# Design review: a nanobody against a Pseudomonadota transferase

An aspartate on one of the target's strands, with arginines close by, is the most distinctive residue of this site. The target is a transferase from Pseudomonadota, possibly a single domain of it, and the binder is a nanobody (VHH). All structures and binding effects here come from computation, and none has been measured.

Target sequence: MKASLRRRLWQPVKMLVSRLWGTRMVGGFVRGDGTWLPHTRLSNTTVVFARERLDVGDHVFIGHFSVLDATYGLRIGEGCQIGFFTGIFTHSSHAAIRLYGREYVRVPEKKAYFTAPVDIGDYCFVGAHATLLPGTRLGRGSIVSAYSLVSGEHPDFAILAGQPAKVVGDTRRMDERLLREHPELMPFYEAWAGGLPGALMAADAAAETVAPPMPSPTAPTSTARSGPSSASPTTPSSSP

Starting nanobody: EVQLVESGGGLVQAGGSLRLSCVASGIKKLSSMMAWYRQPPGNERDWVATIGNGWTDYADSVKGRFTVSRDNAKNTLYLQMNSLEPEDTATYYCWDFGRRIWGQGTLVTVSS

Co-folded model of the target and the binder:
Amino acid sequence: MKASLRRRLWQPVKMLVSRLWGTRMVGGFVRGDGTWLPHTRLSNTTVVFARERLDVGDHVFIGHFSVLDATYGLRIGEGCQIGFFTGIFTHSSHAAIRLYGREYVRVPEKKAYFTAPVDIGDYCFVGAHATLLPGTRLGRGSIVSAYSLVSGEHPDFAILAGQPAKVVGDTRRMDERLLREHPELMPFYEAWAGGLPGALMAADAAAETVAPPMPSPTAPTSTARSGPSSASPTTPSSSP
Amino acid sequence: EVQLVESGGGLVQAGGSLRLSCVASGIKKLSSMMAWYRQPPGNERDWVATIGNGWTDYADSVKGRFTVSRDNAKNTLYLQMNSLEPEDTATYYCWDFGRRIWGQGTLVTVSS
Repeated sequence: MKASLRRRLWQPVKMLVSRLWGTRMVGGFVRGDGTWLPHTRLSNTTVVFARERLDVGDHVFIGHFSVLDATYGLRIGEGCQIGFFTGIFTHSSHAAIRLYGREYVRVPEKKAYFTAPVDIGDYCFVGAHATLLPGTRLGRGSIVSAYSLVSGEHPDFAILAGQPAKVVGDTRRMDERLLREHPELMPFYEAWAGGLPGALMAADAAAETVAPPMPSPTAPTSTARSGPSSASPTTPSSSP
Repeated sequence: EVQLVESGGGLVQAGGSLRLSCVASGIKKLSSMMAWYRQPPGNERDWVATIGNGWTDYADSVKGRFTVSRDNAKNTLYLQMNSLEPEDTATYYCWDFGRRIWGQGTLVTVSS
């Protein structure tokens, strides 16, 4: 038997065996409230801290080698896809380790310990190697581009990119074009979005002219600006 | 239409207490995760407290003084604020994570 033919014949066997011990997606998920989510899939390589505080919707994909820190509350909306090698964090000890020194490990409740929940709206896509800092709030139907560093609150349907991430586009512009090319998909889009892209953009424009914008919430640990080195959260709250 | 309406704010002396309420209308029940935020005058909105199923969390600045709770039968979220300090002066908002809506806010003023 030629060596190349033998390798081809053994490849299916190697693939089958590796699925028992290797990286894979695990179908189904039990939420902290006991709800069964039959269509949500989590990689067996992804680490979840405080899993009971992860409020995830169904139809969610959470890719390989990611870290989900739900310690201070993490919500991931229905239909989201979280890419490979992502980090989602609800806390940081970056100041506390310096202020406490060697006492850090002995003190159970620490001052200058930055915490805030993370909230990801429905049908968001988080690209590979993205990092979401404490207090991040993504609007529904948003894209986080690969390698982005995200903090703060962002509107629905945003395309985010960069370190620090900025809004660089609107997913509804692309989706409007795609739905014209594939009109059979319109009912599926409308079912979660509550309208078609053009109508939703028009409604937002009308609301902007009638009502003043709500002030954005900023958690002290979630407002880190991109520094050259750590993307660490900023200093504590800005209260009086 | 789904609305959140905060109430219970007002003027209080330092060291005093207030209880805030957030009543939801147009829905059958609150989302599993709910939060309180506050916006001090001239500043950005800060996270205060979160309540989930069987757990609560608090920002460091309010831990031990504030207690978040809810009554699901009344669709009401509460914030009990004790030992109030002038730094607690802010407009307080409730947030529904699942529905992604804010309330209108209720002003709390703590005088020294």

Residues are numbered sequentially along each chain, without an antibody numbering scheme. The aspartate is the target's Asp119, which the binder's CDR3 meets through Trp95, Phe97 and Arg100. CDR1 faces target Asp55, CDR2 covers target Arg53, Tyr72 and Gly73, and framework Trp47 rests on target residues 115 to 117.

Each candidate is built on and compared with the parent, the best design up to that point. Mutations are always in the binder.

## Ser32 to Arg

Ser32, in CDR1, hydrogen bonds to target Asp55. Predicted binding after its mutation to Arg is better than the parent's, and the candidate becomes the new parent.

Arg32 forms a salt bridge with Asp55 and packs against target Arg31. The new charge pair probably outweighs the cost of bringing two arginines together, although the pose also shifts and may contribute.

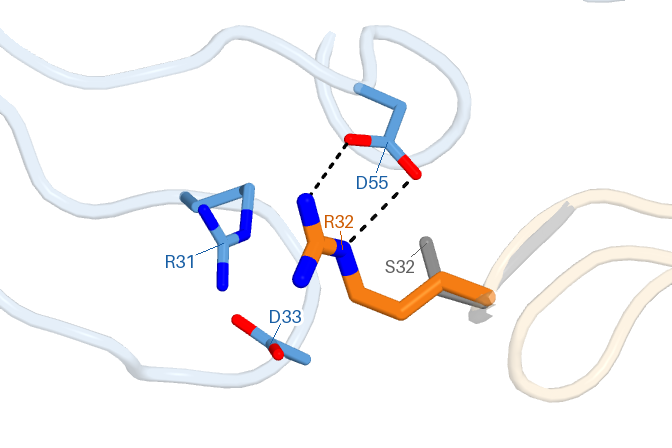
Ser32 to Arg beside target Arg31, Asp33 and Asp55, with the old side chain in gray, the new one in orange and target residues in blue. Only one of the repeated predictions is pictured each time, with dashes for its possible hydrogen bonds; only those that persist from model to model count as bonds in the text.

## Tyr58 to Leu

Tyr58, in CDR2, only grazes target Thr115. Its mutation to Leu is predicted to be affinity-neutral, and the parent stays.

Leu58 has no lasting contact with the target. The pose moves, bringing binder Arg45 near the like charge of target Arg137, with no evident net cost. The tyrosine seems to have had little to lose.

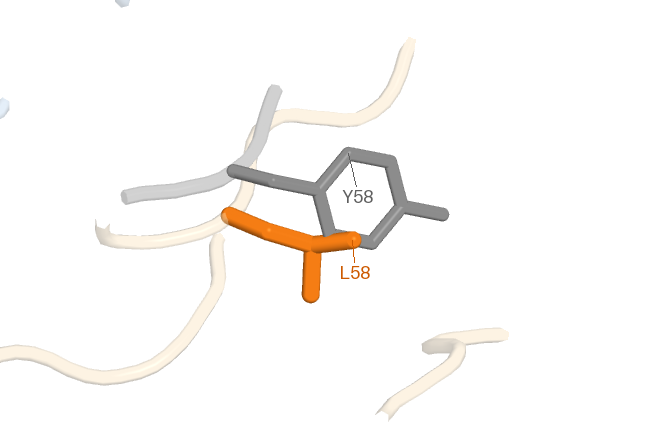
Tyr58 to Leu, with no target residue near enough to draw.

## Arg100 to Gln

Arg100, in CDR3, forms a salt bridge with target Asp119, packs on Gly121 and hydrogen bonds to the Leu138 backbone, while lying near the positive charge of Arg75. According to the structural model, mutation to Gln increases binding, and it is carried forward.

Gln100 packs against and hydrogen bonds to Asp119, and bonds to the backbone of both Leu138 and Arg140. Binder Trp47 also gains contact with target Tyr72, and the backbone of binder Gly98 bonds to target Arg75. A neutral amide likely suits this spot because it satisfies the aspartate and the backbone without repelling Arg75.

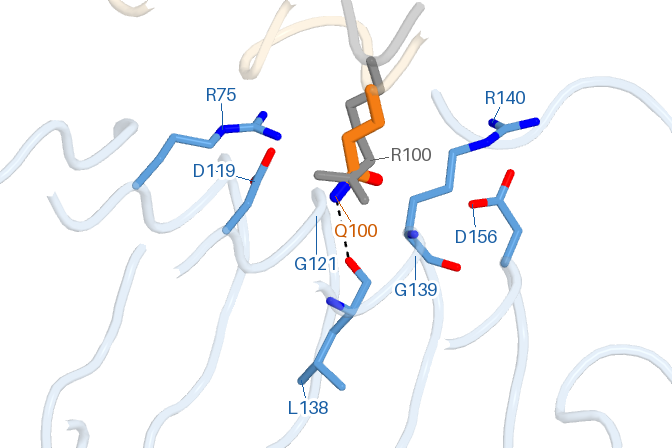
Arg100 to Gln among target Arg75, Asp119, Gly121, Leu138, Gly139, Arg140 and Asp156.

## Asn53 to Asp, Trp95 to Gln and Gly98 to Ser

Asn53, in CDR2, packs on target Asp33. In CDR3, Trp95 hydrogen bonds to target Asp119 and packs on Arg137, while the Gly98 backbone bonds to target Arg75. Modelled binding after the three mutations is far worse than the parent's, and the candidate is dropped.

Binder Asp53 hardly reaches Asp33, and Ser98 keeps the backbone bond. Gln95 packs on and bonds to Arg137 but loses Asp119. Packing of binder Trp47 on Tyr72 and of Gln100 on Asp119 also disappears. Losing the indole and placing an acid near an acid are both plausible causes, which this candidate cannot separate.

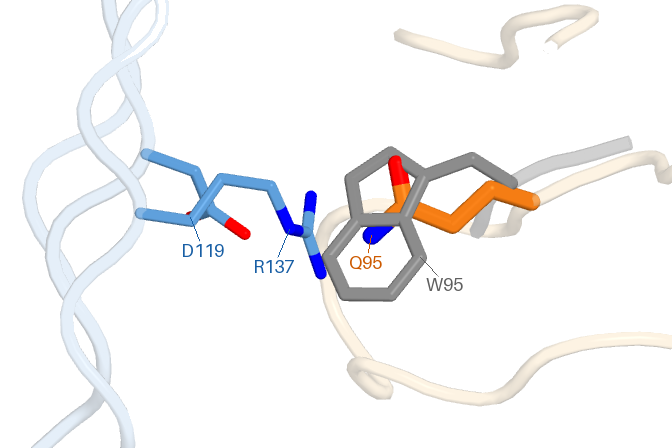
Trp95 to Gln with target Asp119 and Arg137.

## Arg32 to Gln

Arg32 packs on target Arg31 and Asp55 and forms a salt bridge with the latter. Mutation to Gln is predicted to be affinity-reducing, so the arginine remains.

Gln32 hydrogen bonds to target Asp33 instead, and binder Trp47 loses its contact with Tyr72. A neutral hydrogen bond appears to be a poor substitute for the salt bridge, even with the repulsion from Arg31 removed.

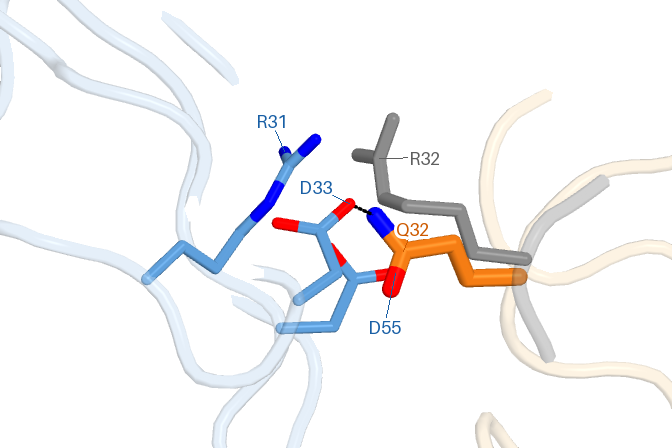
Arg32 to Gln near target Arg31, Asp33 and Asp55.

## Asn53 to Thr, Asp57 to Val and Arg99 to His

In CDR2, Asn53 packs on target Asp33, and Asp57 forms a salt bridge with target Arg53 while packing on Tyr72. Arg99, in CDR3, has no stable target contact. In the model, these mutations together increase binding, and all three enter the parent.

Thr53 still packs on Asp33, Val57 packs on both Arg53 and Tyr72, and His99 stays clear of the target. Binder Trp102 gains packing on target Glu153, while Gly98 loses its bond to Arg75. Valine may suit the tyrosine ring and the arginine's aliphatic stem, and removing Arg99 may help near a basic surface. No single mutation can be credited.

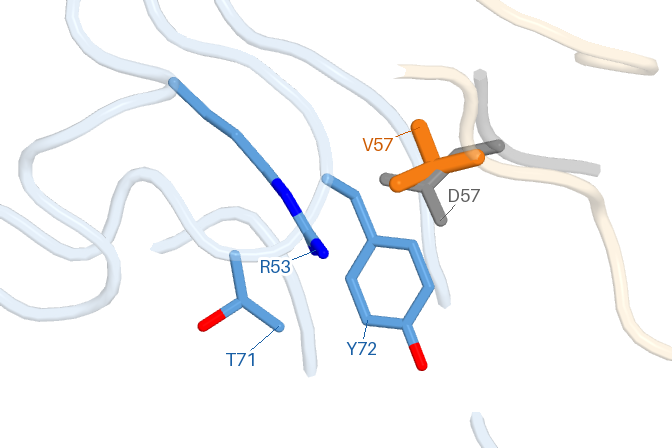
Asp57 to Val with target Arg53, Thr71 and Tyr72.

## Phe97 to Ser

Phe97, in CDR3, packs on target Arg75, Pro117 and Asp119, and its backbone bonds to Arg75. With Ser here, computed binding is on par with that of the parent, which is retained.

Ser97 keeps the backbone bond and replaces the ring's packing with a hydrogen bond to Asp119. Binder Arg32 gains packing on target Asp55, while binder Met33 loses it and Gln100 no longer packs on Asp119. The new polar contact may roughly repay the lost surface.

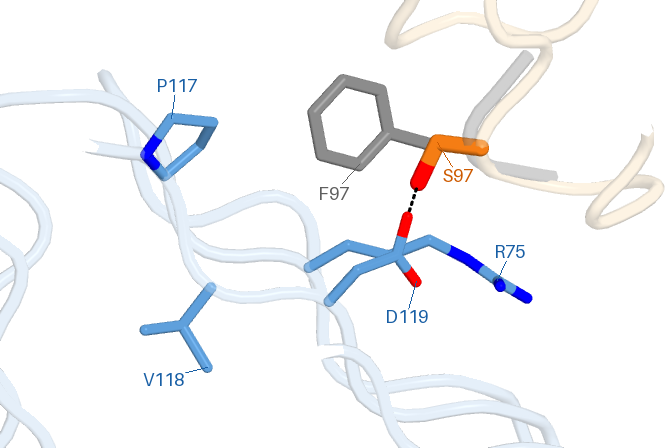
Phe97 to Ser beside target Arg75, Pro117, Val118 and Asp119.

## Gly98 to Ser

In the current parent, Gly98 only brushes target Arg75. Mutation to Ser is expected to be affinity-neutral and is not kept.

Ser98 is just as marginal, and the only gain is packing of binder Arg32 on target Asp55. The position seems to have room for a small side chain but little for it to engage.

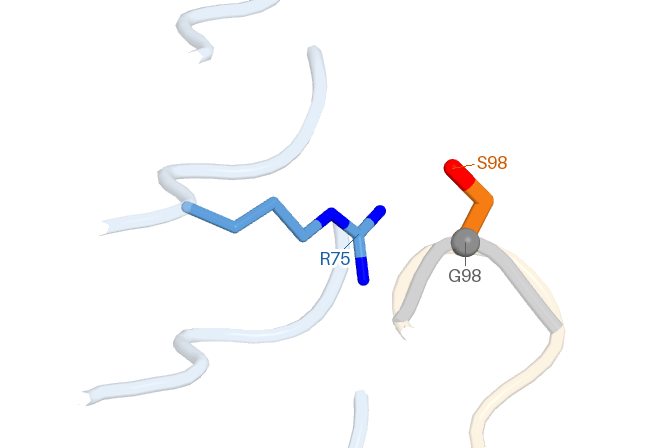
Gly98 to Ser next to target Arg75.

## Arg32 to His, Trp95 to Phe and Gly98 to Val

Arg32 pairs with target Asp55 and packs on Arg31, Trp95 bonds to target Asp119 and packs on Arg137, and Gly98 skims target Arg75. According to the model, the three mutations greatly decrease binding, and the parent stands.

His32 makes a hydrogen bond to Asp55 in place of the salt bridge. Phe95 keeps Arg137 but has no ring NH to offer Asp119, and Val98 remains peripheral. The pose shifts, binder Met33 leaves target Leu74, and Gln100 loses its packing on Asp119 and its bond to Leu138. Weakening the contacts to both aspartates could explain the drop, though the individual shares are unknown.

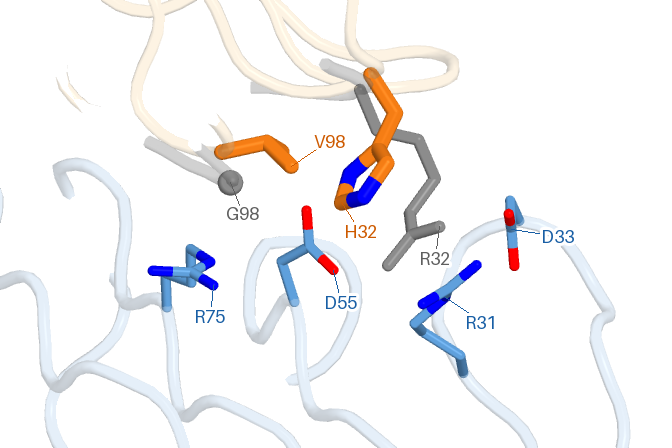
Arg32 to His and Gly98 to Val with target Arg31, Asp33, Asp55 and Arg75.

## Arg32 to Phe, Ala59 to Glu and Gly98 to Ser

Arg32 holds its salt bridge to target Asp55, whereas Ala59, in CDR2, scarcely meets target Thr115 and Gly98 scarcely meets target Arg75. Predicted binding after these mutations is worse than the parent's, and none is adopted.

Phe32 lies across target Arg31, Gly32, Asp33 and Asp55. Glu59 stays marginal, and the Ser98 backbone bonds to Arg75. Binder Trp102 loses its hydrogen bond and packing with target Glu153. The missing salt bridge is a likely cause, but the mutations are confounded.

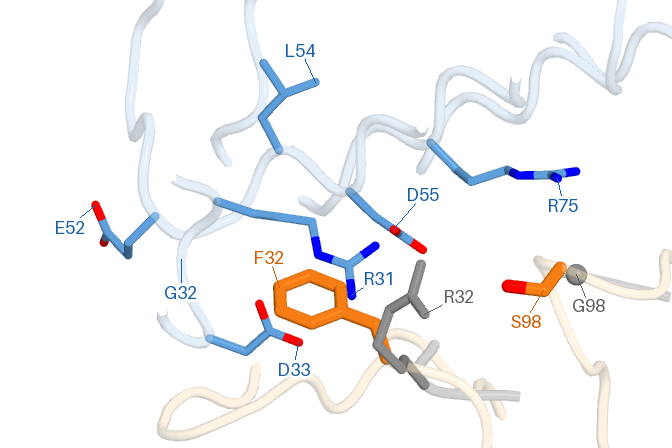
Arg32 to Phe and Gly98 to Ser with target Arg31, Gly32, Asp33, Glu52, Leu54, Asp55 and Arg75.

## Arg32 to Phe

Here Arg32, which pairs with target Asp55 and leans on Arg31, is changed alone. The mutation to Phe is computed to be affinity-reducing, and the parent is unchanged.

Phe32 packs on target Arg31, Asp33 and Asp55. Binder Gly98 regains its bond to Arg75, but Trp102 again loses Glu153. This mutation is therefore enough to lower predicted binding without the other two, probably because a ring cannot answer the aspartate's charge.

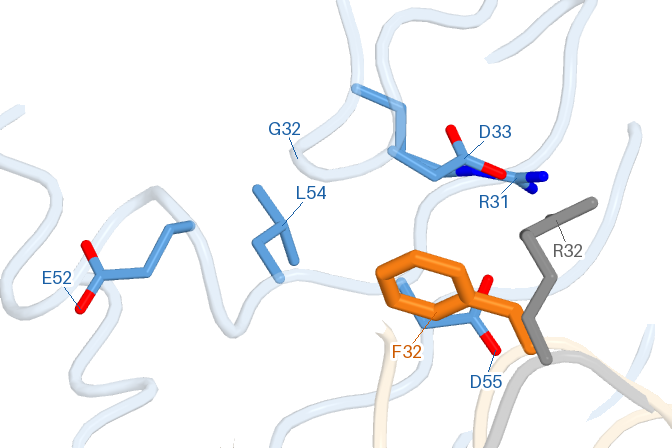
Arg32 to Phe, with the old binder laid onto the new pose, beside target Arg31, Gly32, Asp33, Glu52, Leu54 and Asp55.

## Tyr58 to Met

In this parent, Tyr58 makes only glancing contact with target Tyr72. In the model, mutation to Met leaves binding unaffected, and it is not carried forward.

Met58 touches Tyr72 just as lightly, so its flexibility apparently finds no extra surface.

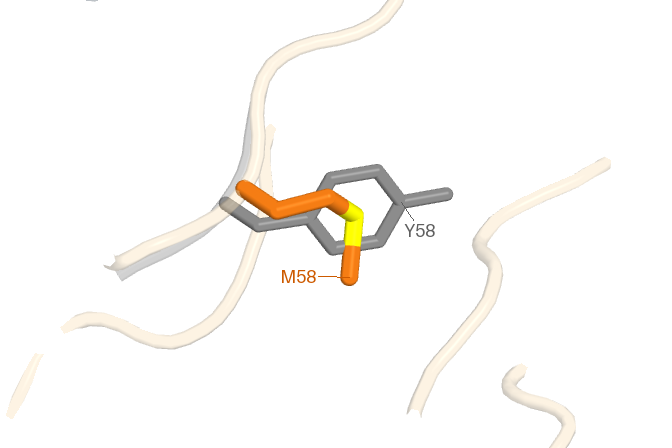
Tyr58 to Met, with no target residue close enough to show.

## Tyr58 to Asp

Tyr58, at the fringe of target Tyr72, is now replaced by an acid. Modelled binding with Asp matches the parent's, and the tyrosine stays.

Asp58 also just grazes Tyr72. The charge seems too far from any partner to help or hurt.

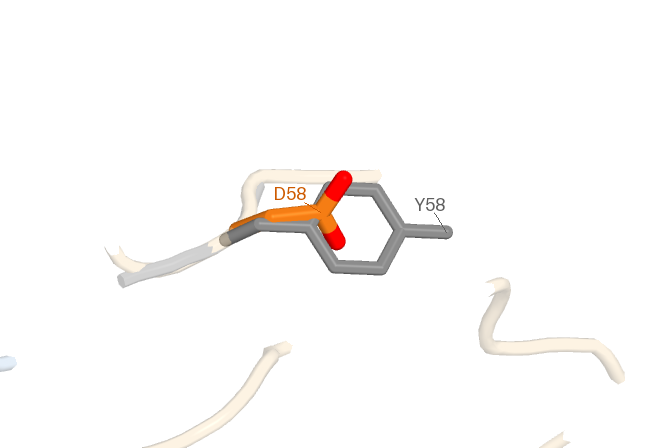
Tyr58 to Asp, with no target residue within drawing range.

## Tyr58 to Ile

This candidate swaps Tyr58, and its faint contact with target Tyr72, for branched Ile. The mutation is predicted to be affinity-neutral, so the parent holds.

Ile58 makes no persistent target contact. Aromatic, aliphatic and acidic side chains all fare alike, which suggests that this position is effectively outside the interface.

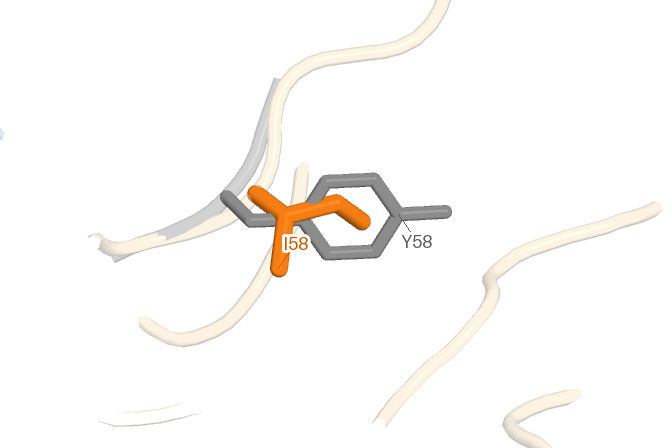
Tyr58 to Ile, with no target residue nearby to display.

## Phe97 to Ile

Phe97 packs on target Arg75, Pro117 and Asp119, with its backbone bonded to Arg75. According to the model, mutation to Ile decreases binding, and the phenylalanine is kept.

Ile97 retains the contacts with Arg75 and Asp119 but misses Pro117. Binder Trp95 loses its bond to Asp119, and Trp102 loses Glu153. Added packing of binder Arg32 on Asp55 and a Gly98 backbone bond to Arg75 do not compensate. Isoleucine probably falls short because it offers neither phenylalanine's reach nor serine's hydrogen bond.

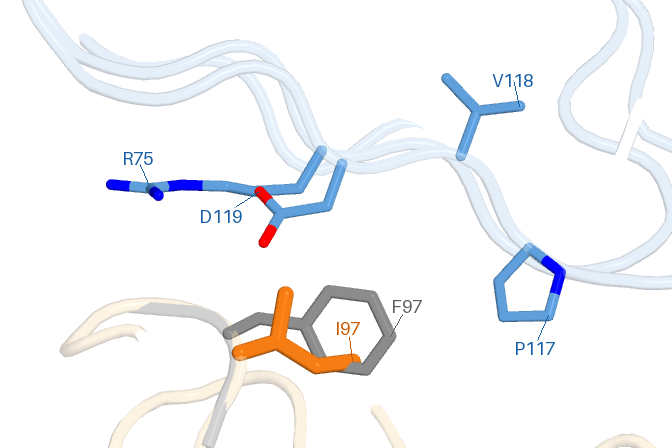
Phe97 to Ile beside target Arg75, Pro117, Val118 and Asp119.

## The resulting design

The best design carries Ser32 to Arg, Asn53 to Thr, Asp57 to Val, Arg99 to His and Arg100 to Gln. Its predicted binding is far better than the starting nanobody's, and its interface is modelled with confidence.

Final nanobody: EVQLVESGGGLVQAGGSLRLSCVASGIKKLSRMMAWYRQPPGNERDWVATIGTGWTVYADSVKGRFTVSRDNAKNTLYLQMNSLEPEDTATYYCWDFGHQIWGQGTLVTVSS

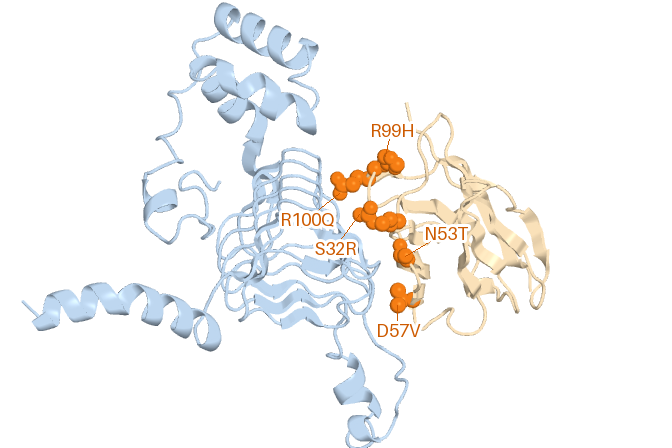
The whole final complex, with the target in pale blue, the binder in pale orange and side chains that differ from the start as orange spheres.

## What the target asks of a binder

The predictions favor hydrogen-bond donors around target Asp119, without extra positive charge. Binder position 100 does better with Gln than Arg, and position 97 accepts either Phe or Ser. Trp95 is best kept, since both candidates that replace it lose its bond to Asp119 and are predicted to bind far worse, though each carries other mutations.

Opposite target Asp55, the predictions favor Arg at binder position 32 over Ser, Gln or Phe, despite neighboring Arg31. In CDR2, Thr53 and Val57 are favored as a set with His99 of CDR3, with Val57 packing on target Arg53 and Tyr72.

The remaining support comes from positions that no candidate varies. Binder Met33 and Trp55 pack around target Gly73, and Trp47 covers target Tyr72 and residues 115 to 117. Binder Tyr37 and Trp102 meet target Arg137, Trp102 also bonds to Glu153, and binder Lys63 pairs with target Glu109.

Changes at binder position 58, or Ser at 98, offer no predicted gain. The predictions argue against giving up the salt bridge at 32, restoring positive charge at 100 or placing Ile at 97, and they advise caution with any replacement of Trp95.